Target, an integron gene cassette protein from bacteria: MTDTPLNPDAVHDRESFIRFVEALIRDREQAENLERDHPEMYRWGGANEWQNGSISSFLDCALAGAEAQDDWGVAQGPSWRDLAVFLFLGKIYE

Starting binder, a nanobody (VHH) numbered sequentially along its chain: EVQLVESGGGLVQPGGSLRLSCAASGSGFIPLATAWYRQAPGKGRELVAGIKHRRGTYYADSVKGRFTISRDNAKNTLYLQMNSLRPEDTAVYYCAFRIFNLETATVELYWGQGTLVTVSS

Here is the predicted structure of the unmutated complex.
């Protein structure tokens, strides 16, 4: 499970969503370790391209990323892919 | 596909001002972060200023107080206002857009072609 780049586009069911979230957790943990060990290197941006290091900023940016999509939630509830993209944008949206 | 169109470069005397623009066109993407870089003759490309969509602006020490980056999100256009220009600001200026591609769920980096700024008396 270190074959990651994170790939929300590959998420299509419960099993792939769980695997994606597990990979996202490991990615955040690795980034936290790097940021702790090398604070000057990451003073302007998080390790592993993490843009949001607090829970509130992660949630704020996941929501902002969803609202930037014209068709988000228009038809009915989100697909598994939509959930993965929501979380991924919490990581990378600035 | 995203296309970047840069404008605003030119020749200006020391102490003068220029405003650079970079308009991104295309659909199916969310802009994530945008920045201006520059490359002086014989030197590597360096960051000048950047803007994060929700996290504010940052500047190289050499331009702080003289340059102002701004962004019009409705037009997907990035600006750099350059005041109090000096000969050492002479360079080709490039805009860069990091975007999220909604179709592929990937982060992509796009560069403009560059616009020359010459500061000379």
């Amino acid at each position: 499970m270190t074959d990651t780049p994170l790939n929300p586009d590959a998420v299509h069911d419960r099993e792939s969503f769980i695997r994606f979230v597990e990979a996202l957790i490991r990615d955040r943990e690795q980034a936290e370790n790097l940021e702790r060990d090398h604070p000057e290197m990451y003073r302007w941006g998080g390790a592993n391209e993490w843009q949001n290091g607090s829970i509130s900023s992660f949630l704020d940016c996941a929501l902002a990323g969803a609202e930037a999509q014209d068709d988000w939630g228009v038809a009915q509830g989100p697909s598994w892919r939509d959930l993965a993209v929501f979380l991924f944008l919490g990581k990378i949206y600035e | 596909e995203v296309q970047l169109v840069e404008s605003g470069g030119g020749l200006v005397q020391p102490g003068g001002s220029l405003r650079l623009s970079c308009a991104a066109s295309g659909s199916g993407f969310i802009p994530l972060a945008t920045a201006w870089y520059r490359q002086a003759p014989g030197k590597g490309r360096e960051l000048v200023a950047g803007i994060k969509h929700r996290r504010g602006t940052y500047y190289a020490d050499s331009v702080k107080g003289r340059f102002t980056i701004s962004r019009d999100n409705a037009k997907n256009t990035l600006y750099l206002q350059m005041n109090s220009l000096r000969p050492e600001d002479t360079a080709v200026y490039y805009c860069a857009f990091r975007i999220f591609n909604l179709e592929t769920a990937t982060v992509e980096l796009y560069w403009g072609q560059g616009t020359l700024v010459t500061v000379s008396s």

The starting site combined a hydrophobic helical patch of the target (Val85, Phe88, Leu89 and Ile92) with Tyr93 and Glu94 at the end of the chain shown. The binder's CDR3 covered the patch, CDR1 lay against Tyr93, and CDR2 reached Glu94 and Asp60. All structures and outcomes here were computed, and none was tested experimentally. Each round was built on and compared with the reference, the best design up to that point.

Round 1 tested L102D in CDR3, where leucine packed against the target's Gln69 and formed a backbone hydrogen bond with Arg81. Computed binding went down. The aspartate kept that bond but lost the packing and sat near the target's Asp71, so charge repulsion probably contributed.

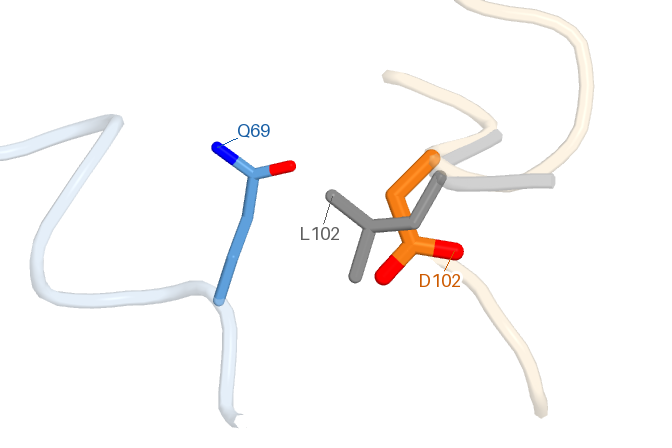
L102D beside target Gln69, with the old side chain in gray, the new one in orange and the target's residues in blue. Throughout, dashed lines are the polar contacts of just the one model drawn; only those that persist from model to model count as bonds in the text.

Round 2 combined A105Q+V107W in CDR3. The alanine rested on the target's Pro8 and Asp9, and the valine on Ile92. Predicted affinity fell sharply, and the binder could not be placed reliably. Either larger side chain may have crowded a spot suited to a small one.

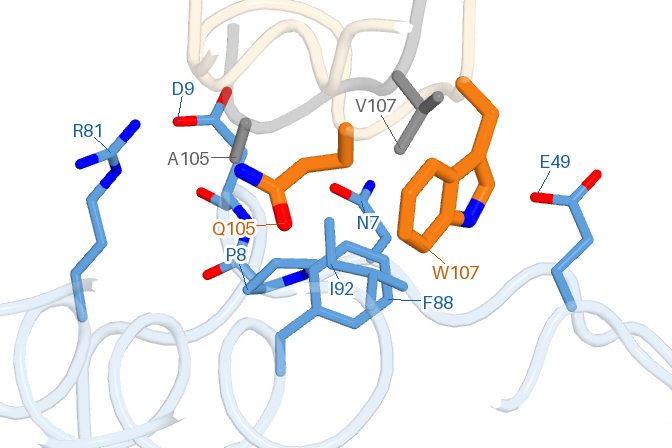
A105Q+V107W laid onto the reference pose, with target Pro8, Asp9, Phe88 and Ile92.

In round 3, K52N+F100K replaced a CDR2 lysine lying against the target's Glu94 and a CDR3 phenylalanine covering Val85, Phe88, Leu89 and Ile92. The variant was a far poorer predicted binder, with no dependable pose. Burying a charge in the hydrophobic patch was a plausible cause, although K52N could also have contributed.

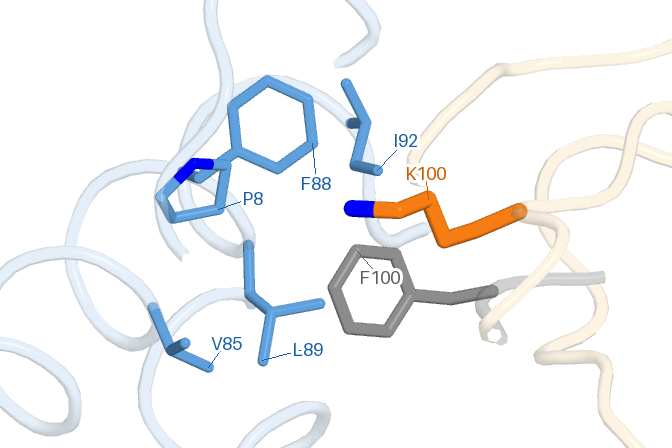
F100K with target Val85, Phe88, Leu89 and Ile92.

Round 4 introduced L32T+R98L. The CDR1 leucine touched the target's Ile92 and Tyr93, while the CDR3 arginine formed salt bridges with Glu49 and Glu94. Computed binding went down, and the binder's position was uncertain. The pair removed both hydrophobic surface and a positive charge facing acidic residues, and either loss could have mattered.

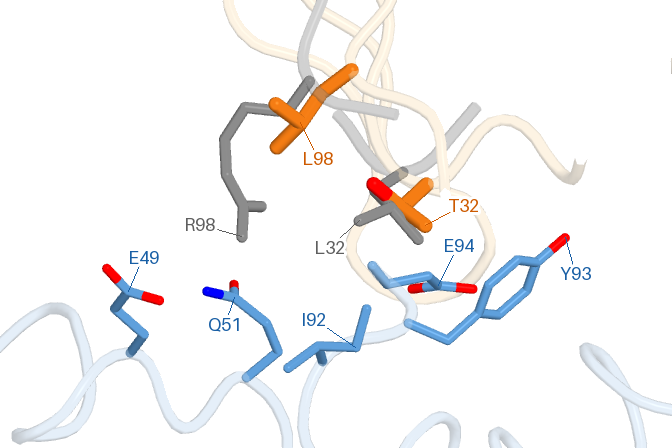
L32T+R98L with target Glu49, Ile92, Tyr93 and Glu94.

Round 5 made the replacements L32V+R54E. The leucine lay on the target's Ile92 and Tyr93. The CDR2 arginine formed a salt bridge with Asp60, touched Ala64, Tyr93 and Glu94, and shared a backbone hydrogen bond with Glu94. Predicted affinity rose, and the variant became the reference.

The binder's Val32 kept the leucine's packing and gained a backbone bond with the target's Glu94, whereas Glu54 had no stable partner. Binder Ile30 moved off the target's Tyr93 and onto Gly65 and Leu89, and binder His53 and Arg55 each lost a hydrogen bond. The loops seemed to have resettled into a better fit, though neither replacement could be credited alone.

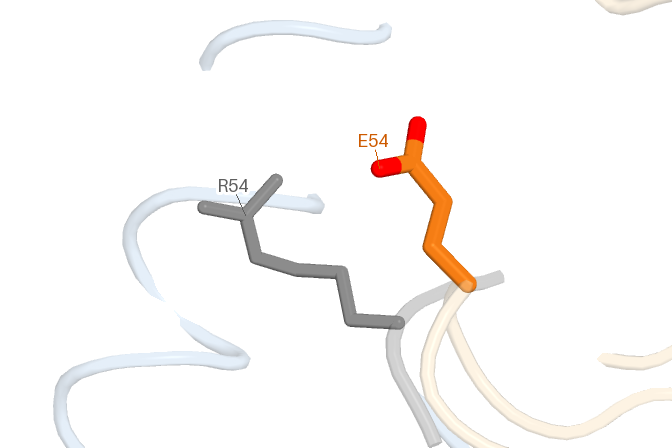
R54E with the earlier binder laid onto the variant's pose and no target residue near enough to draw.

Round 6 tested I30V in CDR1, where isoleucine contacted the target's Gly65, Ala68, Gln69 and Leu89. Computed binding was essentially unchanged, and the reference was kept. Valine retained Gln69 and picked up Tyr93, which suggested that a slightly smaller branched side chain could find comparable packing.

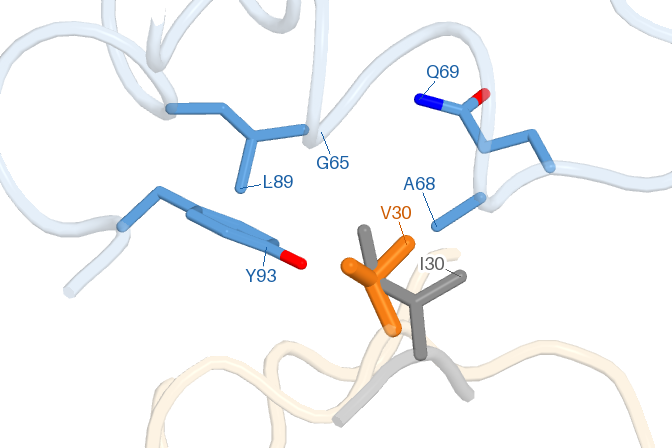
I30V with target Gly65, Ala68, Gln69, Leu89 and Tyr93.

Round 7 paired V32F+F100L. The valine touched the target's Ile92 and Tyr93 and bonded to the Glu94 backbone, and the phenylalanine sat on Val85, Phe88 and Leu89. Predicted affinity fell steeply, and no trustworthy pose emerged. A ring may have been too large at position 32, or leucine too small to cover the patch.

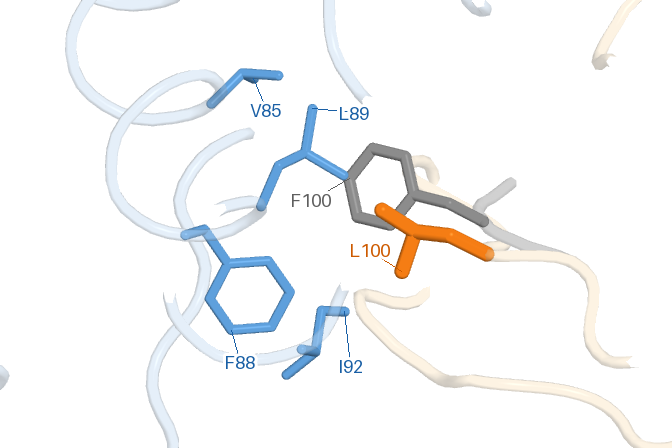
F100L with target Val85, Phe88, Leu89 and Ile92.

In round 8, I30L+R55K changed the isoleucine resting on the target's Gly65, Ala68, Gln69 and Leu89, together with a CDR2 arginine that by then had no persistent contact. This was a poorer predicted binder. Leucine touched Ala68, Leu89 and Tyr93 but missed Gly65 and Gln69, and lysine found no stable partner. Altered branching at position 30 may have fitted less well, but its effect was not isolated.

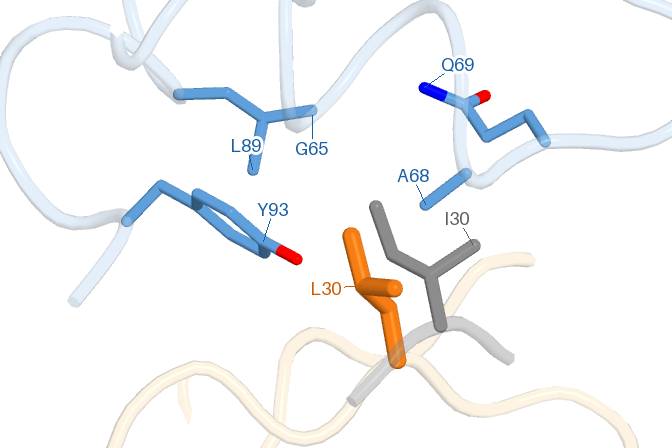
I30L with target Gly65, Ala68, Gln69, Leu89 and Tyr93.

Round 9 tested A33P+R55L. The CDR1 alanine lay against the target's Glu94, and the arginine had no lasting contact. Computed binding went down sharply, leaving the pose unresolved. Proline may have distorted the backbone next to binder Val32 and its bond with the target, although an effect of R55L could not be excluded.

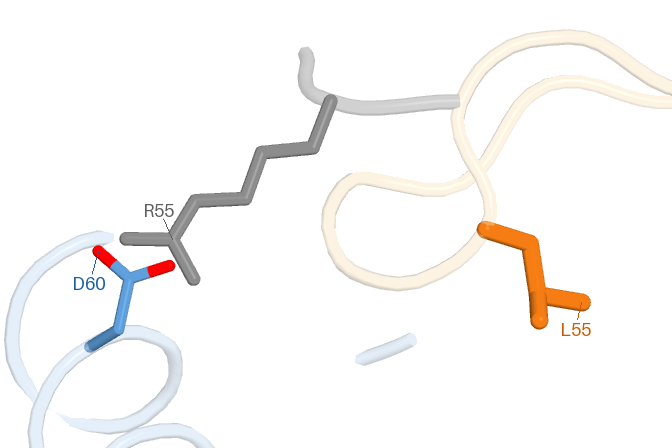
R55L laid onto the reference pose, near target Asp60.

Round 10 combined A33S+E103P, replacing the alanine beside the target's Glu94 and a CDR3 glutamate whose backbone bonded to Arg81. Predicted affinity held about level, so neither replacement was carried forward. Serine still touched Glu94 and proline kept the Arg81 bond, consistent with position 103 contributing mainly through its backbone.

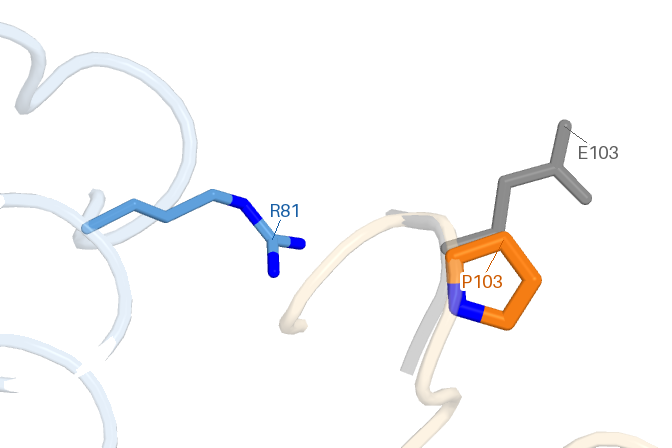
E103P beside target Arg81.

Round 11 introduced H53V+E103W. The CDR2 histidine touched the target's Ala64 and Tyr93 and shared a backbone bond with Glu94, while the glutamate's backbone bonded to Arg81. Predicted affinity fell. Valine kept the Glu94 bond and packed against Cys61, Tyr93 and Glu94, but tryptophan only grazed Asp9 and Arg81. The missing Arg81 bond may have been responsible, as may binder Ile30 leaving the target's Gly65 and Leu89.

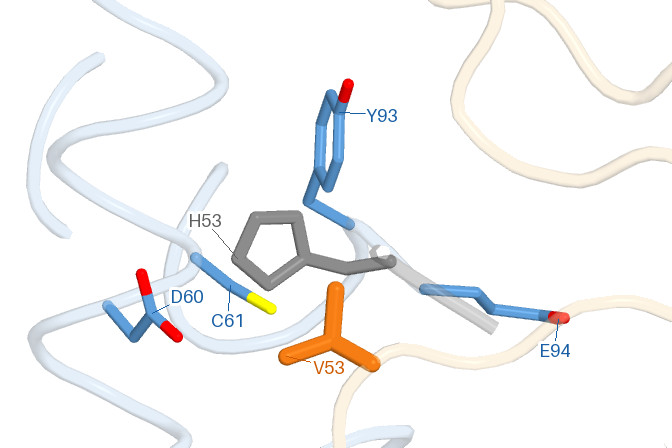
H53V with the earlier binder laid onto the variant's pose, showing target Asp60, Cys61, Tyr93 and Glu94.

In round 12, V32Y+F100Y replaced the valine at the target's Ile92, Tyr93 and Glu94 and the phenylalanine on Val85, Phe88 and Leu89. The result was a much poorer predicted binder with no reliable placement. Extra bulk at position 32 and a hydroxyl on the hydrophobic patch were both possible causes.

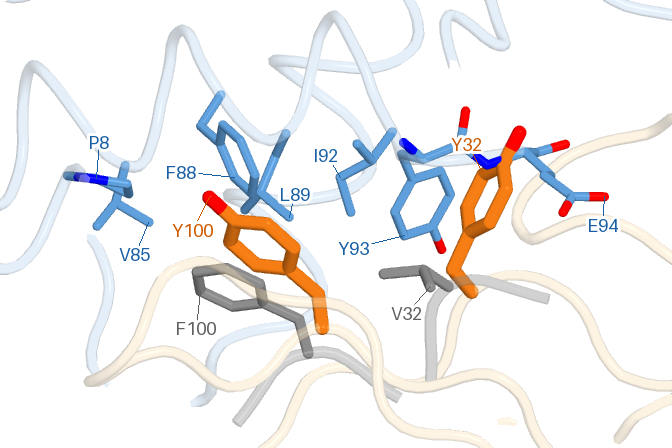
V32Y+F100Y laid onto the reference pose, with target Val85, Phe88, Leu89, Ile92, Tyr93 and Glu94.

Round 13 tested R98W+F100Y. The arginine formed a salt bridge with the target's Glu94, and the phenylalanine covered Val85, Phe88 and Leu89. Computed binding went far down, and the complex could not be modelled with confidence. Tryptophan could not supply the salt bridge, but the accompanying tyrosine prevented any firm conclusion about position 98.

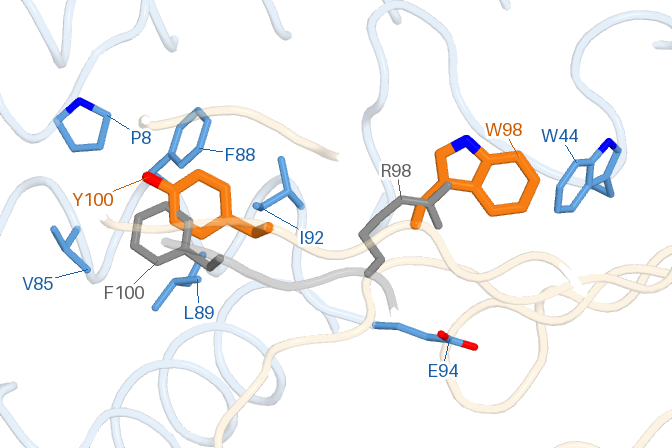
R98W+F100Y with target Trp44, Val85, Phe88, Leu89 and Glu94.

Round 14 made the replacement A33G, removing the methyl group that rested against the target's Glu94. Computed binding went up, and this design became the reference. Glycine scarcely touched Glu94, but contacts appeared elsewhere. Binder Lys52 hydrogen-bonded to target Gln51, binder Tyr58 packed against target Trp44, and binder Arg98 bonded to the backbone of target Ile92. The added room or backbone freedom probably let the neighbouring residues settle closer.

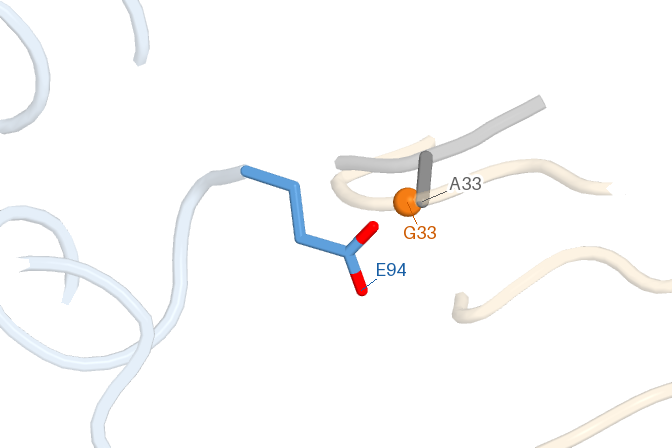
A33G beside target Glu94.

Round 15 paired F100L+A105Y. The phenylalanine lay on the target's Val85, Phe88 and Leu89, and the alanine on Pro8 and Asp9. Predicted affinity fell by a wide margin, and the pose was again uncertain. Loss of the ring at position 100, crowding at position 105, or both could have accounted for this.

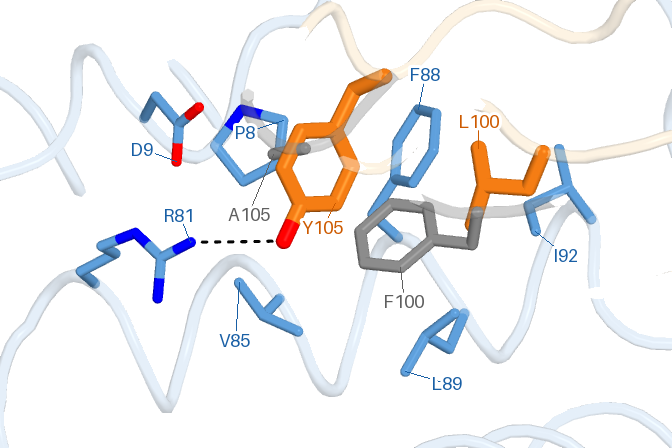
F100L+A105Y with target Pro8, Asp9, Val85, Phe88 and Leu89.

Round 16 combined P31V+Y58N. The CDR1 proline only brushed the target's Tyr93, and the CDR2 tyrosine packed against Trp44. The variant was a better predicted binder and became the reference. Valine and asparagine made much the same contacts as their predecessors. The binder's framework Arg71 gained a hydrogen bond to the backbone of target Glu94, while binder Lys52 lost a salt bridge with that residue. These contacts did not clearly explain the gain or assign it to either replacement.

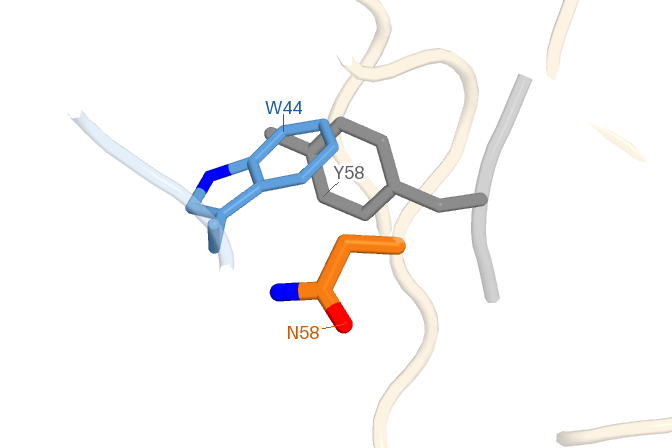
Y58N beside target Trp44.

Round 17 tested F100Y, adding a hydroxyl to the ring that sat on the target's Val85, Phe88 and Leu89. Computed binding went down sharply. Tyrosine touched the same residues, but the backbone bond from binder Glu103 to target Arg81 disappeared. The hydroxyl probably fitted poorly in this nonpolar setting and shifted CDR3. This replacement alone might therefore have explained the losses in rounds 12 and 13.

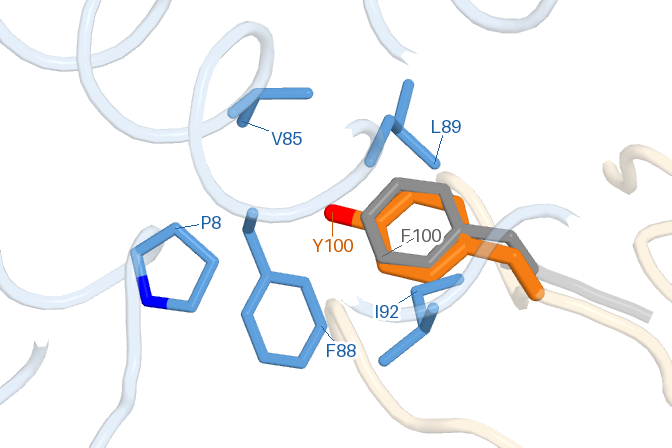
F100Y with target Pro8, Val85, Phe88, Leu89 and Ile92.

The best design overall came from round 16 and carried P31V+L32V+A33G+R54E+Y58N. It was a far better predicted binder than the starting nanobody, with a confidently modelled interface.

Final binder: EVQLVESGGGLVQPGGSLRLSCAASGSGFIVVGTAWYRQAPGKGRELVAGIKHERGTNYADSVKGRFTISRDNAKNTLYLQMNSLRPEDTAVYYCAFRIFNLETATVELYWGQGTLVTVSS

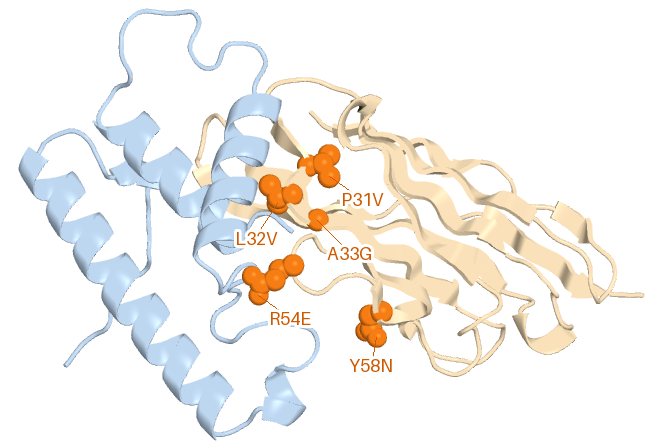
The whole final complex, with the target in pale blue, the binder in pale orange and the side chains that differ from the start as orange spheres.

For this target, the predictions favored phenylalanine at binder position 100, covering the target's Val85, Phe88 and Leu89. Every variant that replaced it fared much worse, although only tyrosine was tested alone. Nonpolar residues surrounded it, with binder Ile30 (or valine) near target Gln69, Leu102 also on Gln69, Ala105 on Pro8 and Asp9, and Val107 on Ile92. The backbones of binder residues 102 and 103 held the target's Arg81.

The other anchor was the target's Glu94. The predictions favored a compact valine at binder position 32 and glycine at 33, in a design where binder Val32, His53 and Arg71 bonded to the Glu94 backbone and binder Arg98 supplied a salt bridge. CDR2 completed the final interface with polar side chains. Its Lys52 bonded to target Gln51, His53 to Asp60, and Glu54 to Ser57 and the backbone of Gly53 and Ser54, while Arg55 and Asn58 lay against Trp44.

The clearest choices to avoid, on these predictions, were tyrosine at binder position 100 and aspartate at 102, near the target's Asp71. Bulky residues at binder positions 32, 103, 105 and 107, proline at 33 and loss of Arg98 also accompanied lower computed binding, but only in paired replacements, so those cautions were less certain.